The target is the Activator of Hsp90 ATPase homologue 1/2-like C-terminal domain-containing protein from Bacteroidota, or possibly one domain of it.

Target sequence: MSSATTNSKIIHATRQHVYEALTQKEALEFWLAPDQMTGKIHDFDLSVGGGYTMSLFYTDNSIKGKTSGNEDRYTSTFIELQPYEKVVHSITFQSEKKEFEEAMIMEVFLEEKGKDVTNVTIFFKNIPAGITPEDNEAGTKESLDKLARYLENNNRSASEKK

Its binding site combines hydrophobic residues, including L32, Y74, F93, F100, M104 and F124, with polar ones such as Q36, D72, K97, D135 and E142. The binder is a helical minibinder of 79 residues.

Starting sequence: MSLLYFALLAAGADESTVRDARKVQRAATGGKDPESTIRELRRVIRELEEKKKRVKDKDDVNRLLYFARMYLRKAERAA

Structure prediction before any mutation:
């Protein structure tokens, strides 16, 4: 596999809570966006063959995003939904570059490692040429760290409200 | 930068911009401690500010400066 990477992280949450964060609009808006931006999901359809469009906005209004018409948005399709075990995205970018014609595949696997402990593995395939494995691994680590923050902070907040 | 944002940037930017984005990401994540991360980010920011003087369309450089400065603030808080 010429353009594939694998990252894993132990997250202190159940497989059910992790799966919810992989399949809920508000969670995806948070952990898939860089910390420096805000994500907004449009046309969310949680079904195999469904998906969403993600818009990313800079939190600093002086930084220009792309023009209207969806040119710097991306589209994600759910191609597998296996409750509490696996989610697979097929991701496309609007681009005239040949290396972006094929969809990028993001596979997320969940493995129970103990009570309220899940190992989350993200495997990427069809990573566009020009993105090195090291770049992809660094970016994926940032996203996994955000997922863990989302899940572990929410557990703490829910527990403390009582 | 998340991979999804890095890929989105690369889909629309020239190779020079992708190389600069890589420099920002490596400066932000490659350091052994916050002090070295700060040093590397300041270096990359200086390089981007000089590039900004030479380019006609400043949008990509401004986006990279935004990321680099946000990473720098994070590293300074951790130091």
């Amino acid at each position: 596999m010429s353009s594939a990477t694998t990252n894993s992280k132990i997250i202190h949450a159940t497989r059910q809570h992790v799966y919810e964060a992989l399949t809920q609009k508000e969670a995806l808006e948070f952990w898939l966006a860089p910390d420096q931006m805000t994500g907004k999901i449009h046309d969310f359809d949680l079904s195999v063959g469904g998906g969403y469009t993600m818009s990313l906005f800079y939190t600093d209004n002086s930084i220009k995003g792309k023009t209207s018409g969806n040119e710097d948005r991306y589209t994600s399709t759910f191609i597998e939904l296996q409750p509490y075990e696996k989610v697979v995205h097929s991701i496309t970018f609007q681009s005239e570059k040949k290396e972006f014609e094929e969809a990028m595949i993001m596979e997320v696997f969940l493995e129970e490692k103990g009570k309220d402990v899940t190992n989350v593995t993200i495997f990427f395939k069809n990573i566009p040429a020009g993105i090195t494995p090291e770049d992809n691994e660094a970016g994926t680590k940032e996203s996994l760290d955000k997922l863990a923050r989302y899940l572990e902070n929410n557990n703490r907040s829910a527990s403390e409200k009582k | 930068m998340s991979l999804l944002y890095f890929a989105l940037l690369a889909a629309g930017a020239d190779e020079s911009t992708v190389r600069d984005a890589r420099k920002v990401q490596r400066a932000a994540t490659g350091g052994k401690d916050p002090e070295s991360t700060i040093r590397e980010l300041r270096r990359v920011i200086r390089e981007l500010e000089e590039k900004k003087k030479r380019v006609k369309d400043k949008d990509d450089v401004n986006r990279l400066l935004y990321f680099a400065r946000m990473y720098l603030r994070k590293a300074e808080r951790a130091a």

All structures and effects described here come from computational predictions, and none has been measured. Each variant makes a swap in the incumbent, the best binder so far, and is judged against it.

Problem. Binder A11 sits in helix 1. What does A11L do?

Solution. The swap is computed to be strongly unfavorable and is dropped. Alanine rests against target F100, and its backbone hydrogen-bonds to target S95. Leucine touches target F93, S95 and F100, but its backbone bonds to target K66 instead, and binder A10 loses its backbone bond to target K97. The added bulk probably displaces this end of the helix.

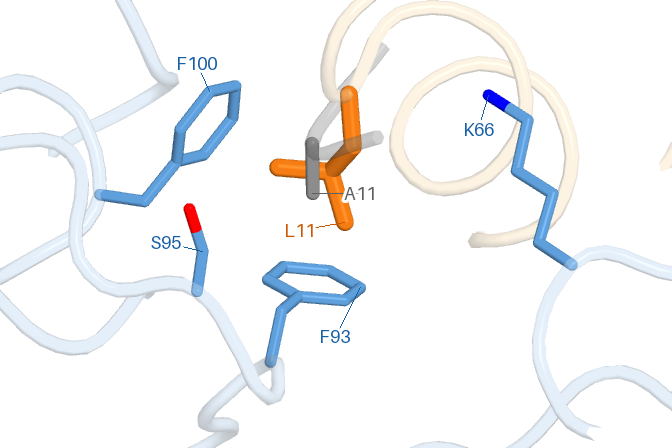
A11L beside target K66, F93, S95 and F100, with the old side chain gray, the new one orange and target residues blue. Here and below, any dashes link polar atoms that lie close in one sampled model; the text goes by what most predictions agree on, which may be fewer bonds.

Problem. How does R63E, a charge reversal in binder helix 4, fare?

Solution. The variant is predicted to bind more weakly, so arginine stays. Arginine lies against target Y58 and hydrogen-bonds to the backbone of target K64. Glutamate gives up that bond but keeps the ring contact, adding a hydrogen bond to target Y58 and a salt bridge to target K66. These apparently do not make up for what arginine provides.

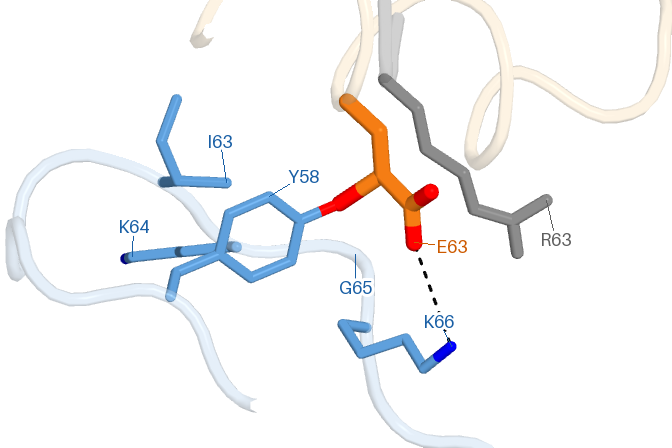
R63E with target Y58, I63, K64 and K66.

Problem. Binder A7 lies in helix 1. What follows from A7K?

Solution. The predicted effect is strongly negative, and the starting design remains the incumbent. Alanine contacts target F93. The variant cannot be placed reliably on the target, so its contacts are unknown. A long, charged side chain plausibly suits this hydrophobic patch poorly.

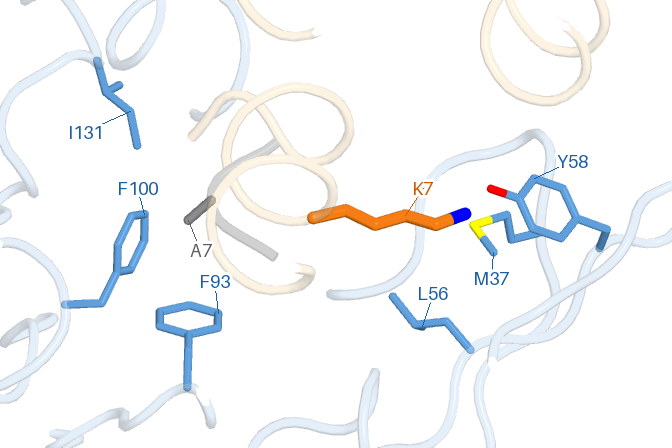
A7K laid onto the earlier design's pose, with target Y58, F93, F100 and I131.

Problem. What about A7F, which puts an aromatic ring at the same position?

Solution. This swap is predicted to diminish binding and is set aside. Phenylalanine keeps target F93 and also reaches target M104, I127, P128, I131 and N136. Meanwhile, binder L3 loses target M104, I131 and N136. The ring seems to compete for space that another binder residue already fills.

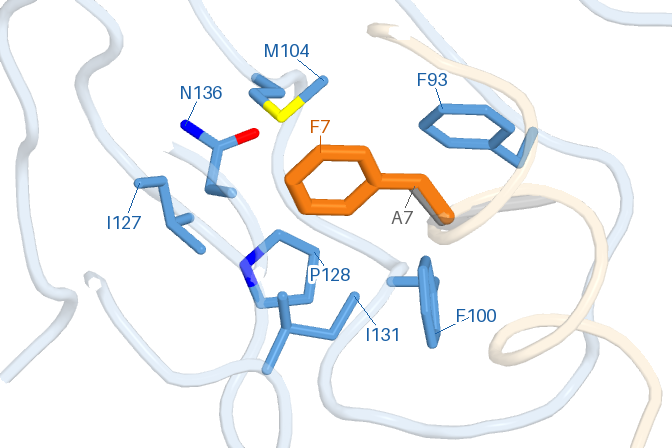
A7F among target F93, M104, I127, I131 and N136.

Problem. In binder helix 2, what is the effect of R22W?

Solution. It is computed to be unfavorable, leaving the incumbent unchanged. Arginine forms a salt bridge with target D135 and a hydrogen bond to the backbone of target G130. Tryptophan still touches the aspartate but makes neither polar interaction, which suggests that this acidic spot prefers a positive partner.

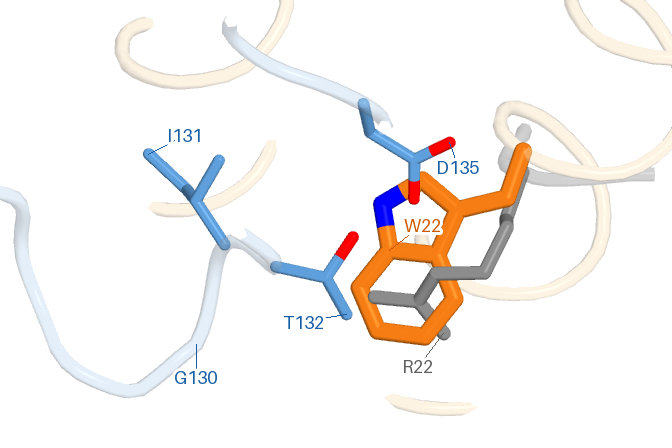
R22W near target G130, I131, T132 and D135.

Problem. Binder G12 ends helix 1. How does G12E change matters?

Solution. The swap is predicted to boost binding, and this variant becomes the incumbent. Glycine only grazes target K66, and glutamate only brushes target Q94 and K97. Farther away, binder S2 gains target P34, while binder L3 leaves target M104, I131 and N136 for target W31 and L32. The glutamate's own contacts do not explain the gain, though attraction to nearby lysines or the shifted N-terminus might contribute.

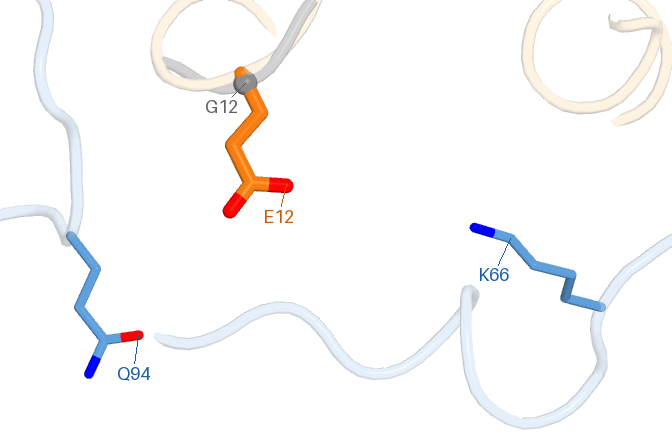
G12E with target K66 and Q94.

Problem. With E12 in place, what does F67M do in binder helix 4?

Solution. The predicted effect is positive, so the incumbent now carries G12E+F67M. Phenylalanine contacts target P34, Q36 and M37, whereas methionine contacts target Q36 and Y58. A flexible, unbranched side chain may fit this partly polar surface better than a rigid ring.

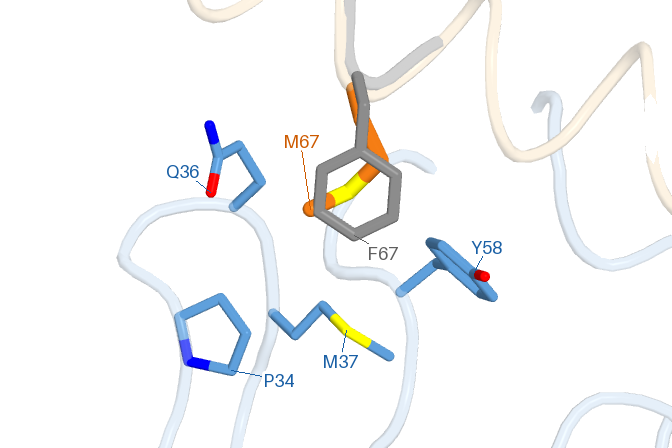
F67M beside target P34, Q36, M37 and Y58.

Problem. How does L8F, in binder helix 1, compare with the incumbent?

Solution. It is predicted to bind more weakly, and leucine is retained. Leucine nestles against target D72, R73, Y74 and F93. Phenylalanine keeps all of these except Y74, and binder Y66 loses its hydrogen bond to the backbone of target Q36. Leucine's branched shape appears to be the closer fit.

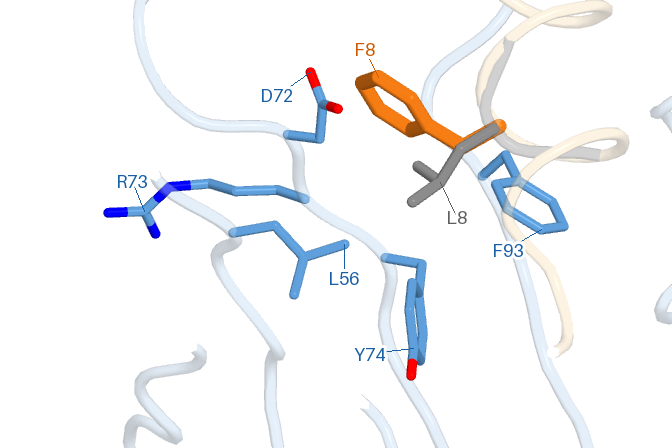
L8F with target D72, R73, Y74 and F93.

Problem. What happens when E12Q removes the charge at the end of binder helix 1?

Solution. The swap is computed to be unfavorable, so glutamate stays. In the incumbent, glutamate sits near the like charge of target D72. Glutamine removes that pairing and hydrogen-bonds to the backbones of target E71 and Q94, so the local contacts do not explain the result. The cost may lie elsewhere: binder Q25 loses its hydrogen bond to target E142, and binder Y66 loses those to target Q36 and T59.

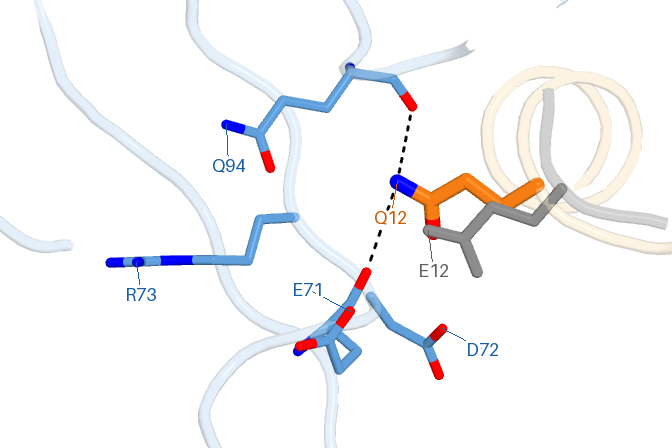
E12Q near target E71, D72, R73 and Q94.

Problem. Binder A13 is in the loop after helix 1. What does A13W bring?

Solution. It is predicted to diminish binding sharply and is discarded. Both residues hydrogen-bond to target K97 through the binder backbone, and the indole finds no contact of its own. Hydrogen bonds from binder Q25 to target E142 and from binder Y66 to target T59 disappear. The loop may accommodate bulk poorly, but the contacts leave the size of the effect unexplained.

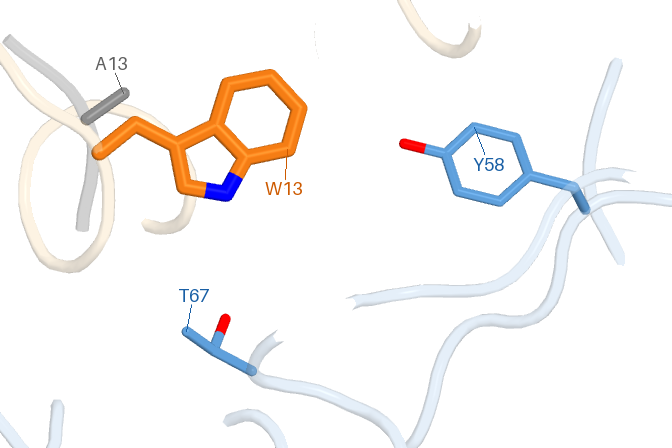
A13W with target Y58 and T67.

Problem. Back in binder helix 4, how does R63M turn out?

Solution. The predicted effect is negative, and the incumbent stands. Arginine here simply leans on target Y58, and methionine touches both target Y58 and I63, so packing offers no clear explanation. Since glutamate also falls short, arginine's charge or its capacity to donate hydrogen bonds may matter.

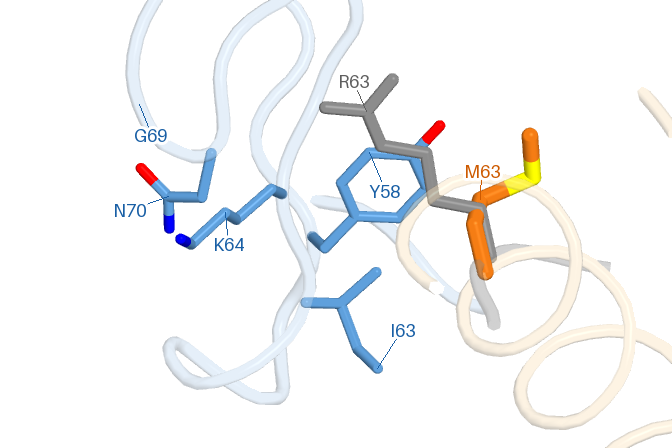
R63M beside target Y58, I63, K64 and N70.

Problem. What is the result of M70H, farther along binder helix 4?

Solution. This variant is predicted to bind more weakly and is not kept. Methionine and histidine both meet target Q36. Binder R63 gains hydrogen bonds to the backbones of target K64 and G65, while binder Y66 loses its bond to target T59. These mixed changes point to no clear cause.

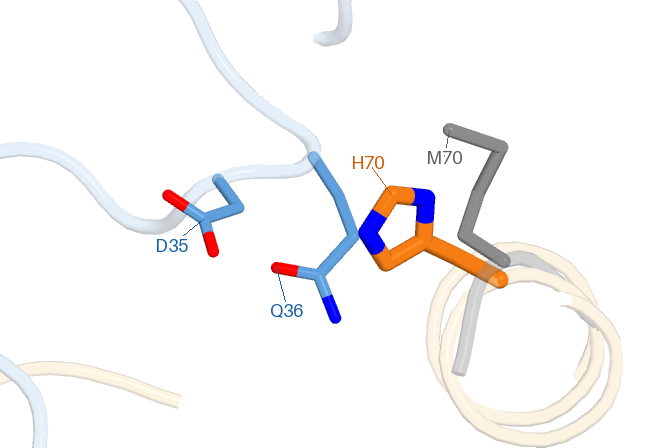
M70H with target D35 and Q36.

Problem. How does A7K behave in a binder that carries G12E+F67M?

Solution. It is computed to be strongly unfavorable here too, so alanine stays. Where alanine touches only target F93, lysine also reaches target M104 and I131 and hydrogen-bonds to target N136. Binder L4 loses target M104 and F124. As with phenylalanine, crowding is a likely cause, and placing a charge among hydrophobic groups may explain lysine's heavier penalty.

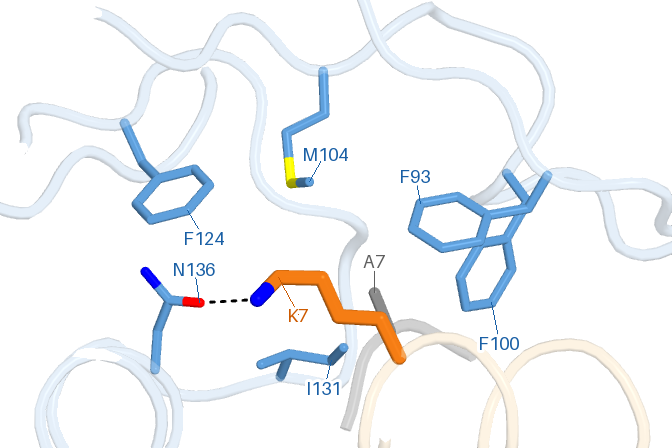
A7K among target F93, M104, F124, I131 and N136.

Problem. What does A10Y do, one turn along binder helix 1?

Solution. The predicted effect is strongly negative, and the swap is dropped. Alanine contacts target F100 and I131, with a backbone hydrogen bond to target K97. Tyrosine keeps these, touches target G130 and E99, and hydrogen-bonds to the latter. However, binder A11 loses target F93, and binder Y66 loses its bond to target T59. The ring may keep the helix from seating closely.

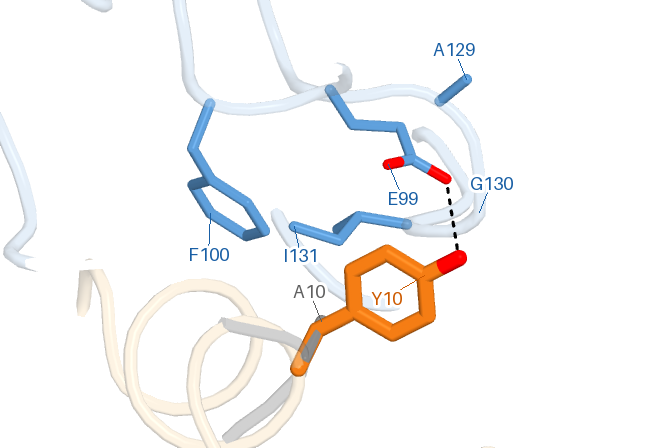
A10Y near target E99, F100, G130 and I131.

Problem. Binder L3 lies in the N-terminal loop. How does L3V fare?

Solution. It is predicted to diminish binding, so leucine remains. Leucine contacts target W31, L32, M106, F124, T140 and S143. Valine preserves the backbone hydrogen bonds to target G139 and S143 but no longer reaches target W31 or M106. It is probably too short to fill this hydrophobic pocket.

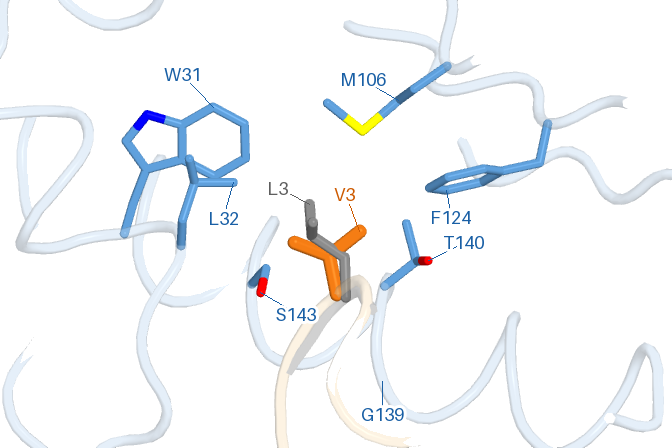
L3V with target W31, L32, M106, F124 and S143.

The best design overall carries G12E+F67M and is predicted to bind much more tightly than the starting design, with a confidently modelled interface.

Final sequence: MSLLYFALLAAEADESTVRDARKVQRAATGGKDPESTIRELRRVIRELEEKKKRVKDKDDVNRLLYMARMYLRKAERAA

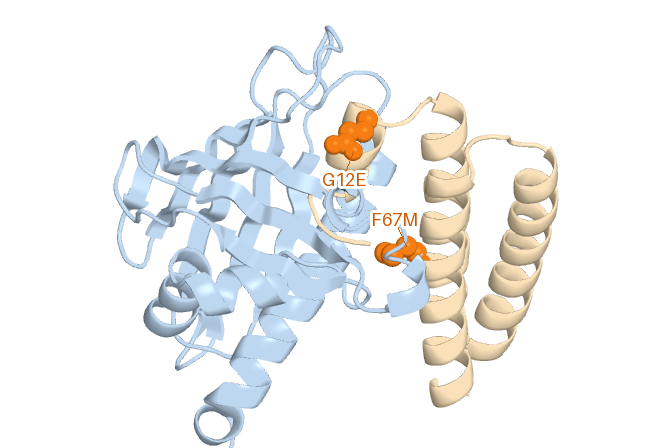
The final complex, with the target pale blue, the binder pale orange and the side chains changed by G12E+F67M as orange spheres.

Against this target, the predictions favor a hydrophobic anchor built from binder L3, L4 and L8, with leucine preferred to valine at position 3 and to phenylalanine at 8. They favor small alanines at binder positions 7, 10, 11 and 13, along the target loop bearing F93, K97 and F100, and glutamate at binder position 12, for uncertain reasons. Binder R22 supplies a positive partner for target D135. In helix 4, the long, flexible binder residues R63, M67 and M70 suit the surface around target Q36 and Y58. Binder Y66 hydrogen-bonds there too, and binder Q25 and Y71 bond to target E142, although these residues, like binder L4, are untested.

The predictions argue against enlarging those alanines, placing lysine in the hydrophobic patch and replacing binder R22 or R63. They also advise caution toward any swap that gains contacts of its own while disturbing those of other binder residues.